Side-chain swaps in a minibinder against a CdvA-like coiled-coil protein

The target, a CdvA-like coiled-coil domain-containing protein from Candidatus Thorarchaeota (possibly one domain of it), had the sequence: MRRDSATTASDSSISWGKIDRSKNNSKSLTFMEIRLRSLGKAIDEIKTKRMRLEHDLRRGHFPESEYASSLLKLIIESNTLSKEREKVAERVKRLRNKGLIQR

The starting 76-residue minibinder was: SESEEERKALKFMLDMLTDLMKALEDSMKELRKKKDDSDDDKKRLKELEEQYEEAKELYAFVRKLYEKAEEAAKNQ

The predicted pose of the binder on its target:
């Protein structure tokens, strides 16, 4: 049906009116839940990359210093993503606790 | 020289790992201070502990590389 909600905001009857914020909170929660899953997937992909690095090192495919540099970058990236996931998870918790979506 | 640049890069990595381990320790201390022992907090603490152990292992690995590079420089 109406799939693009942005087009309903410009009624030509001069009512550049108020947007009902309670409906937008539901969309915001959905977006944040998608982002939370995406962050989790990215963290899991880093775990896979670390296993590949270790495997390649054992087979002698690269210098030890390049392995160390690459692994350090992955550990830092994993920590950064974990912090962002924590922030997003806290916002999801607060949105659910506002009572707009609790039932 | 190439040898000198390698030693500088390894030393830089050791310094970065020291800072990372301190930051992880601080994060774990803050989380352990919370009396609310929620499942989310337990998962986060486990993640931090895993990251800390990985950083510690990498530190030991890089330290060995640095020591080898310094020994090689003595033999020039």
């Amino acid at each position: 049906m109406r799939r693009d909600s942005a087009t309903t905001a410009s009624d030509s009857s001069i009512s550049w009116g108020k947007i009902d914020r309670s409906k937008n909170n539901s969309k915001s929660l959905t977006f944040m839940e998608i982002r939370l899953r995406s962050l989790g997937k990215a963290i899991d992909e880093i775990k896979t990359k670390r296993m590949r690095l270790e495997h390649d090192l054992r087979r002698g495919h690269f210098p030890e210093s390049e392995y160390a540099s690459s692994l350090l970058k992955l550990i830092i990236e994993s920590n950064t993503l974990s912090k962002e996931r924590e922030k997003v998870a806290e916002r999801v918790k607060r949105l659910r606790n506002k009572g707009l979506i609790q039932r | 020289s190439e040898s000198e640049e390698e030693r500088k890069a390894l030393k830089f990595m050791l310094d970065m790992l020291t800072d990372l381990m301190k930051a992880l320790e601080d994060s774990m201390k803050e989380l352990r201070k919370k009396k609310d022992d929620s499942d989310d907090d337990k998962k986060r603490l486990k993640e931090l502990e895993e990251q800390y152990e990985e950083a510690k292992e990498l530190y030991a690995f890089v330290r060995k590389l640095y020591e080898k590079a310094e020994e090689a420089a003595k033999n020039q």

The site was helical, with the target's A68, L71, L72 and I75 forming a nonpolar patch flanked by polar residues, including R50, E64, S82 and E86. All structures and effects on binding were computed, and none was measured. Each trial swapped binder residues in the best design so far, called the reference.

Trial 1, K68I, was predicted to diminish binding sharply. The lysine, on the binder's second helix, had only grazed the target's E64, yet the variant had no reliable pose. A positive charge may have mattered near that acid.

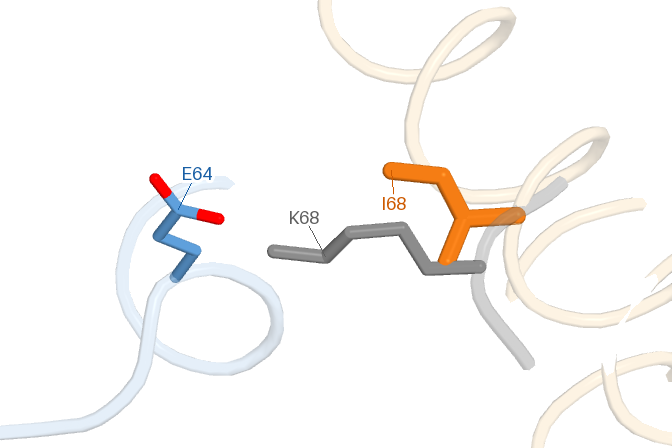
K68I beside target E64, with the old side chain gray, the new one orange and target residues blue. The close-ups each come from a single predicted structure, whose polar contacts are dashed; the discussion ignores those that don't recur across predictions.

In trial 2, L20G, L48A, L58Q and F61L brought a steep predicted loss of binding, leaving the pose uncertain. Binder L58 had sat against the nonpolar patch, and F61 against the target's E64, Y67 and A68. All four swaps removed nonpolar surface, which plausibly weakened the packing.

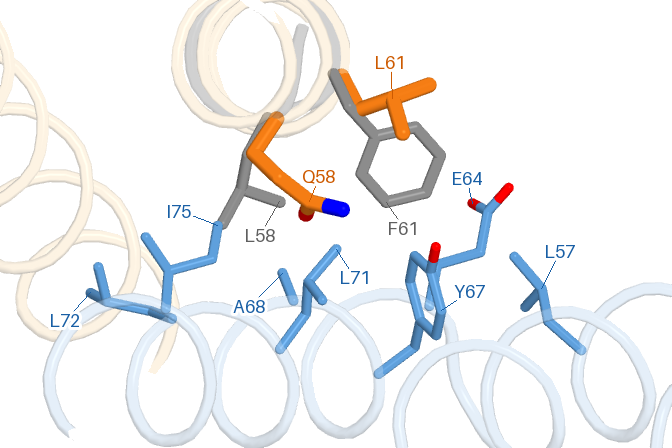
L58Q and F61L, superposed on the reference pose, near target Y67, A68, L72 and I75.

Trial 3 combined M16I, L17K and L24Q, and predicted binding fell greatly. M16 and L17, on the binder's first helix, had both rested on the target's L72. No dependable pose remained, perhaps because lysine brought a charge against that leucine.

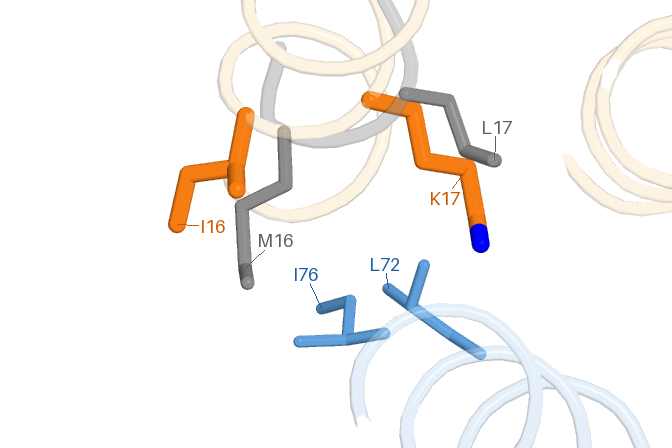
M16I and L17K, superposed on the reference pose, with target L72 and I76.

L20M, Q51K and L65I, in trial 4, were expected to diminish binding severely. Binder Q51 had hydrogen-bonded to the target's S78 and S82 and leaned on N79. Lysine cannot accept hydrogen bonds as an amide does, although the unresolved pose left the cause open.

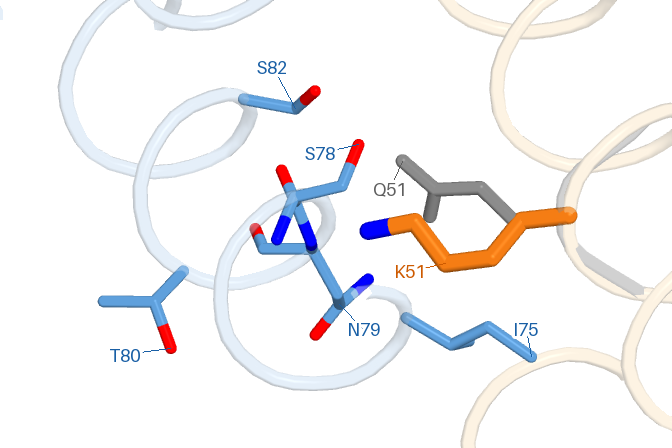
Q51K, superposed on the reference pose, among target S78, N79 and S82.

Trial 5, F61V alone, strongly diminished predicted binding. The ring had covered the target's E64, Y67 and A68, whereas the valine variant could not be placed reliably. A short, branched side chain probably could not fill that space.

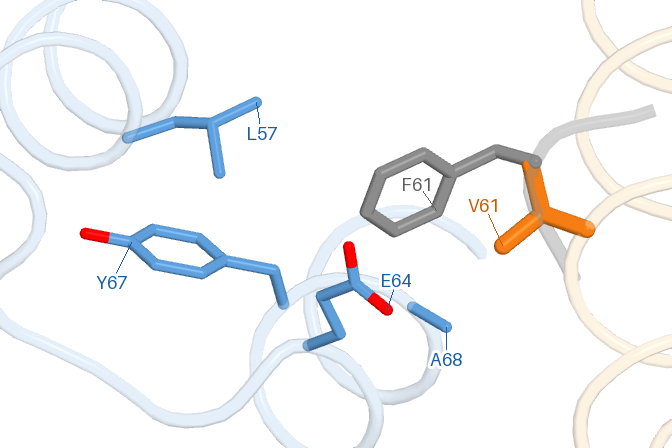
F61V with target L57, E64, Y67 and A68.

For trial 6, E47V, E54Y, F61A and L65S, the prediction was much weaker binding, with no settled pose. The binder's E47 and E54 had formed salt bridges with the target's R85 and R50, respectively. Both charges disappeared along with the F61 ring, so their separate costs were unknown.

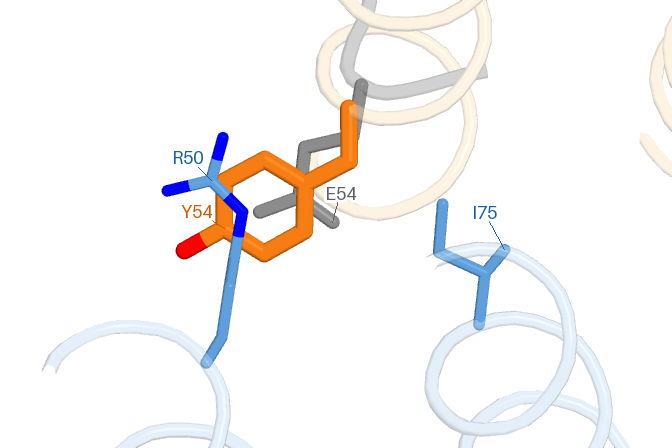
E54Y with target R50 and I75.

Trial 7, M16V, F61N and V62S, was predicted to diminish binding markedly and gave no trustworthy pose. It shortened the side chain meeting the target's L72 and put polar groups at two positions beside the target's A68. Losing the ring might alone have sufficed.

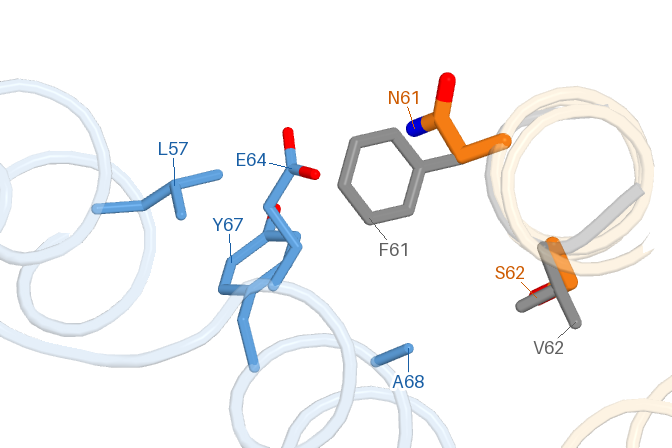
F61N and V62S, superposed on the reference pose, near target E64, Y67 and A68.

With M13F, R44H and L58R in trial 8, predicted binding dropped steeply and the pose became uncertain. Binder M13 had nestled against the target's A68, S69 and L72, while R44 had paired with E86. Arginine facing the nonpolar patch was one likely liability.

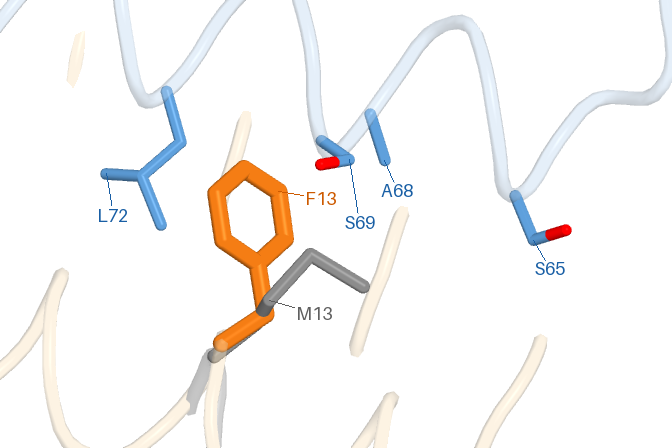
M13F, superposed on the reference pose, with target S65, A68, S69 and L72.

Trial 9 introduced E54V, L58W and F61T, at a large predicted cost to binding. The acid that had paired with the target's R50 was gone, as was the ring beside Y67. Tryptophan may also have crowded the patch, though no firm pose could show this.

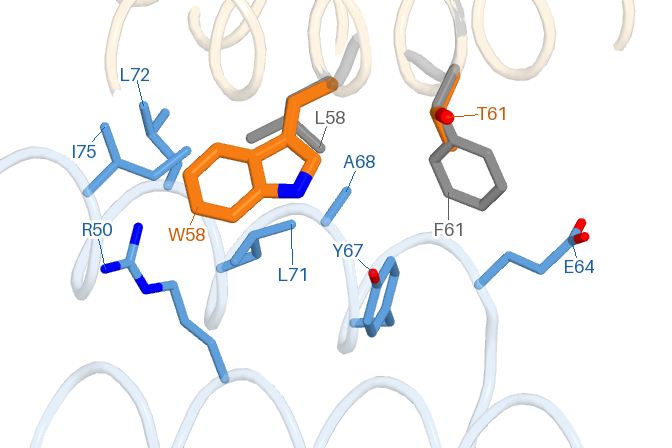
L58W and F61T, superposed on the reference pose, near target R50, Y67, L72 and I75.

L65K, in trial 10, was predicted to diminish binding greatly. The leucine had lain against the target's E64, and the lysine variant found no credible pose despite offering an opposite charge. This position apparently needed nonpolar packing more than a potential salt bridge.

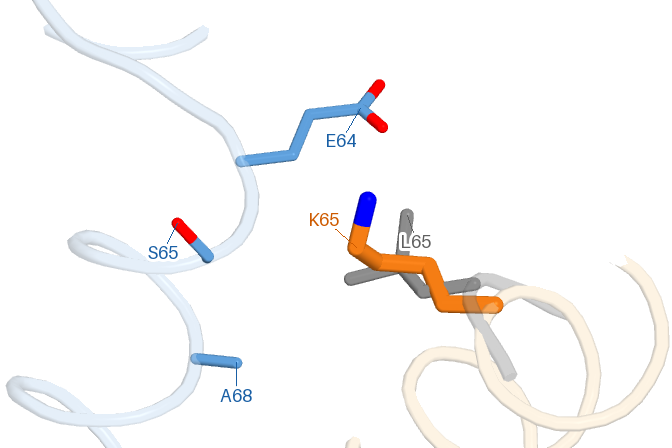
L65K with target E64, S65 and A68.

Trial 11, Q51S, L65H and K68Y, left predicted binding far weaker and the pose undetermined. Serine probably lacked glutamine's reach toward the target's S78 and S82, and both the leucine and the positive charge beside the target's E64 were removed.

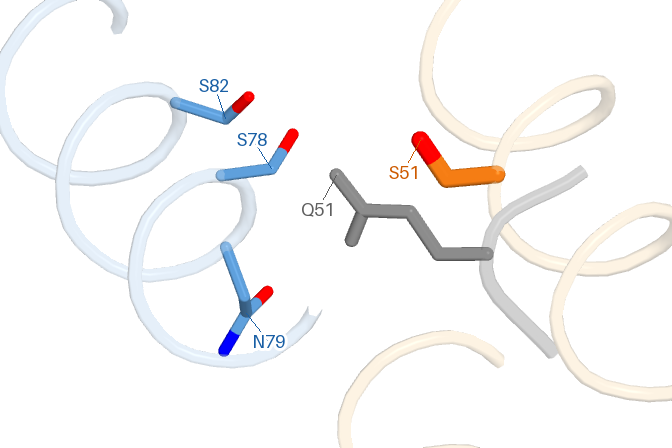
Q51S with target S78, N79 and S82.

In trial 12, E47S, L48M and A55V were predicted to diminish binding. The salt bridge to the target's R85 vanished, position 48 lost its faint contact with N79, and binder R44 no longer rested on the target's S82. Valine, like the alanine before it, only brushed the target's I75, offering little apparent compensation.

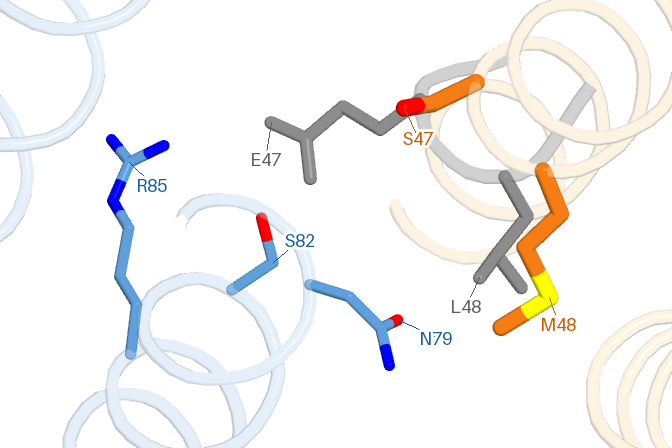
E47S and L48M with target N79, S82 and R85.

Trial 13 made the swaps E6I, L58S and K68Y, and computed binding declined sharply, without a reliable pose. Binder E6 had scarcely reached the target's S65. Likelier causes were the small, polar serine over the nonpolar patch and the missing charge near the target's E64.

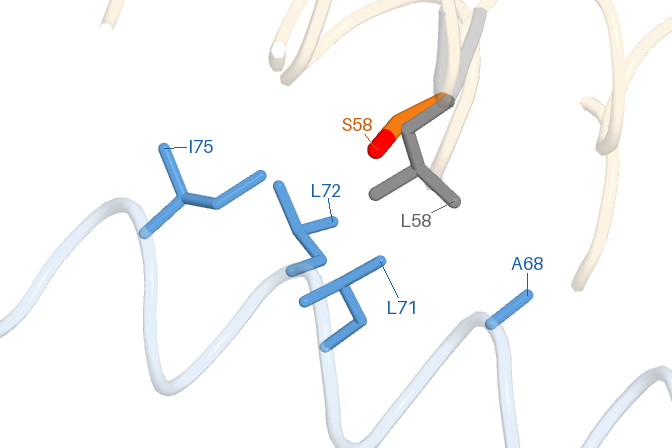
L58S, superposed on the reference pose, with target A68, L71, L72 and I75.

Trial 14, R44W, was predicted to boost binding and became the reference. Arginine had touched the target's S82 and formed a salt bridge with E86, whereas tryptophan lay across S82, K83 and E86. Its broad ring, against the nonpolar stems of those charged residues, seemingly outweighed the lost bridge. The gain came even though binder E47 parted from the target's R85 and binder D41 approached the like-charged E86.

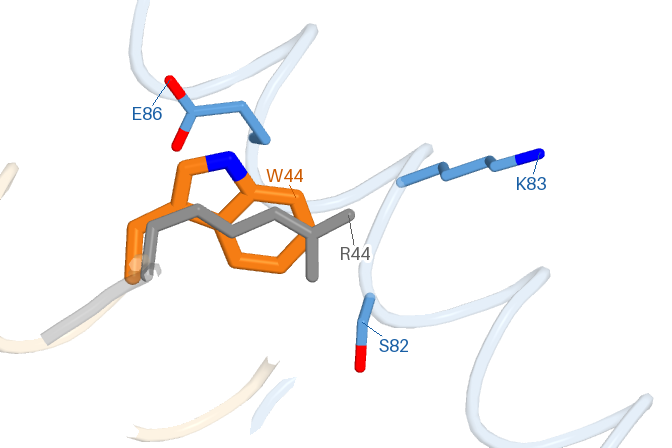
R44W with target S82, K83 and E86.

M16Q, A23S and L24I, in trial 15, boosted predicted binding and were carried forward. Glutamine kept methionine's contact with the target's L72, serine newly grazed K83, and isoleucine still skimmed N79. Binder Q51 lost its hydrogen bond to the target's S78. These small shifts did not clearly explain the gain.

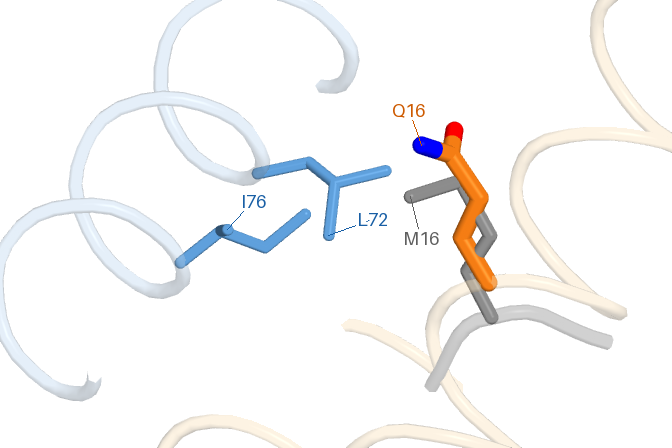
M16Q with target L72 and I76.

Trial 16, L10Y, F12S, S27D and K68R, was predicted to boost binding and supplied the new reference. Positions 10 and 27, previously without lasting contacts, now placed tyrosine against the target's S65 and aspartate in a salt bridge with K83. Arginine formed a salt bridge with the target's E64, which lysine had only grazed, while position 12 stayed off the interface. The added contacts plausibly helped, but no swap was tested alone.

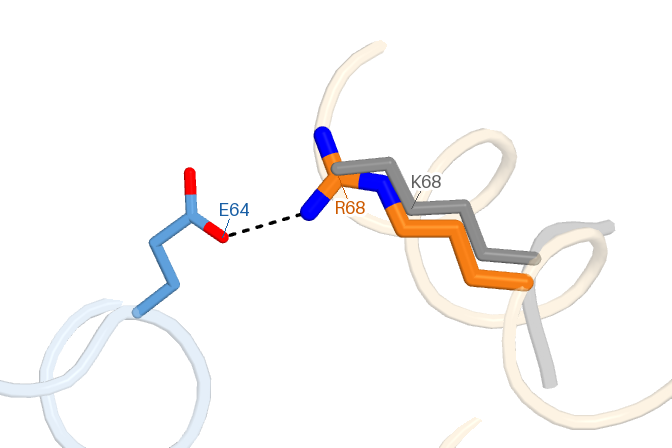
K68R with target E64.

In trial 17, M13R, L20M, E47F and L58M greatly diminished predicted binding and left no convincing pose. Binder M13 and L58 had both met the target's A68 and L72, and L20 by then rested on N79. Charge at position 13 may have disrupted the nonpolar packing.

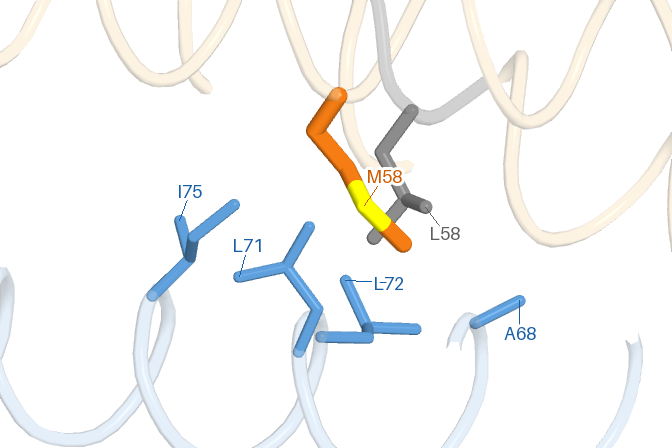
L58M with target A68, L71, L72 and I75.

The best design came from trial 16 and carried R44W, M16Q, A23S, L24I, L10Y, F12S, S27D and K68R. It had a confidently modelled interface and was predicted to bind far better than the start.

Its sequence was: SESEEERKAYKSMLDQLTDLMKSIEDDMKELRKKKDDSDDDKKWLKELEEQYEEAKELYAFVRKLYERAEEAAKNQ

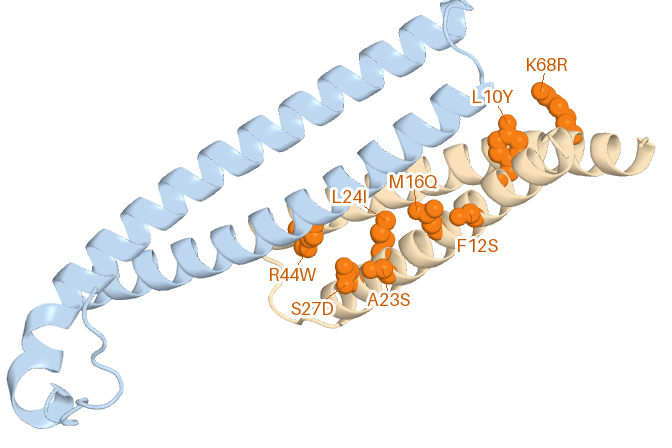
The final complex, with the target pale blue, the binder pale orange and side chains differing from the start as orange spheres.

The predictions favored a nonpolar center, with binder M13, L17 and L58 over the target's patch around L72, although those positions were never varied alone and glutamine was tolerated at neighboring position 16. Single swaps supported phenylalanine at 61, leucine at 65 and tryptophan at 44, the last covering the target's S82, K83 and E86. Around the center, the favored design placed Y10 on the target's S65 and hydrogen-bonded Q51 to the target's N79 and S82. It matched charges by pairing binder E54, D27, D40 and R68 with the target's R50, K83, K93 and E64, respectively. The predictions argued against shrinking F61, putting lysine at 65 or removing the positive charge at 68 and, less directly, against polar or charged side chains at 13, 17 and 58.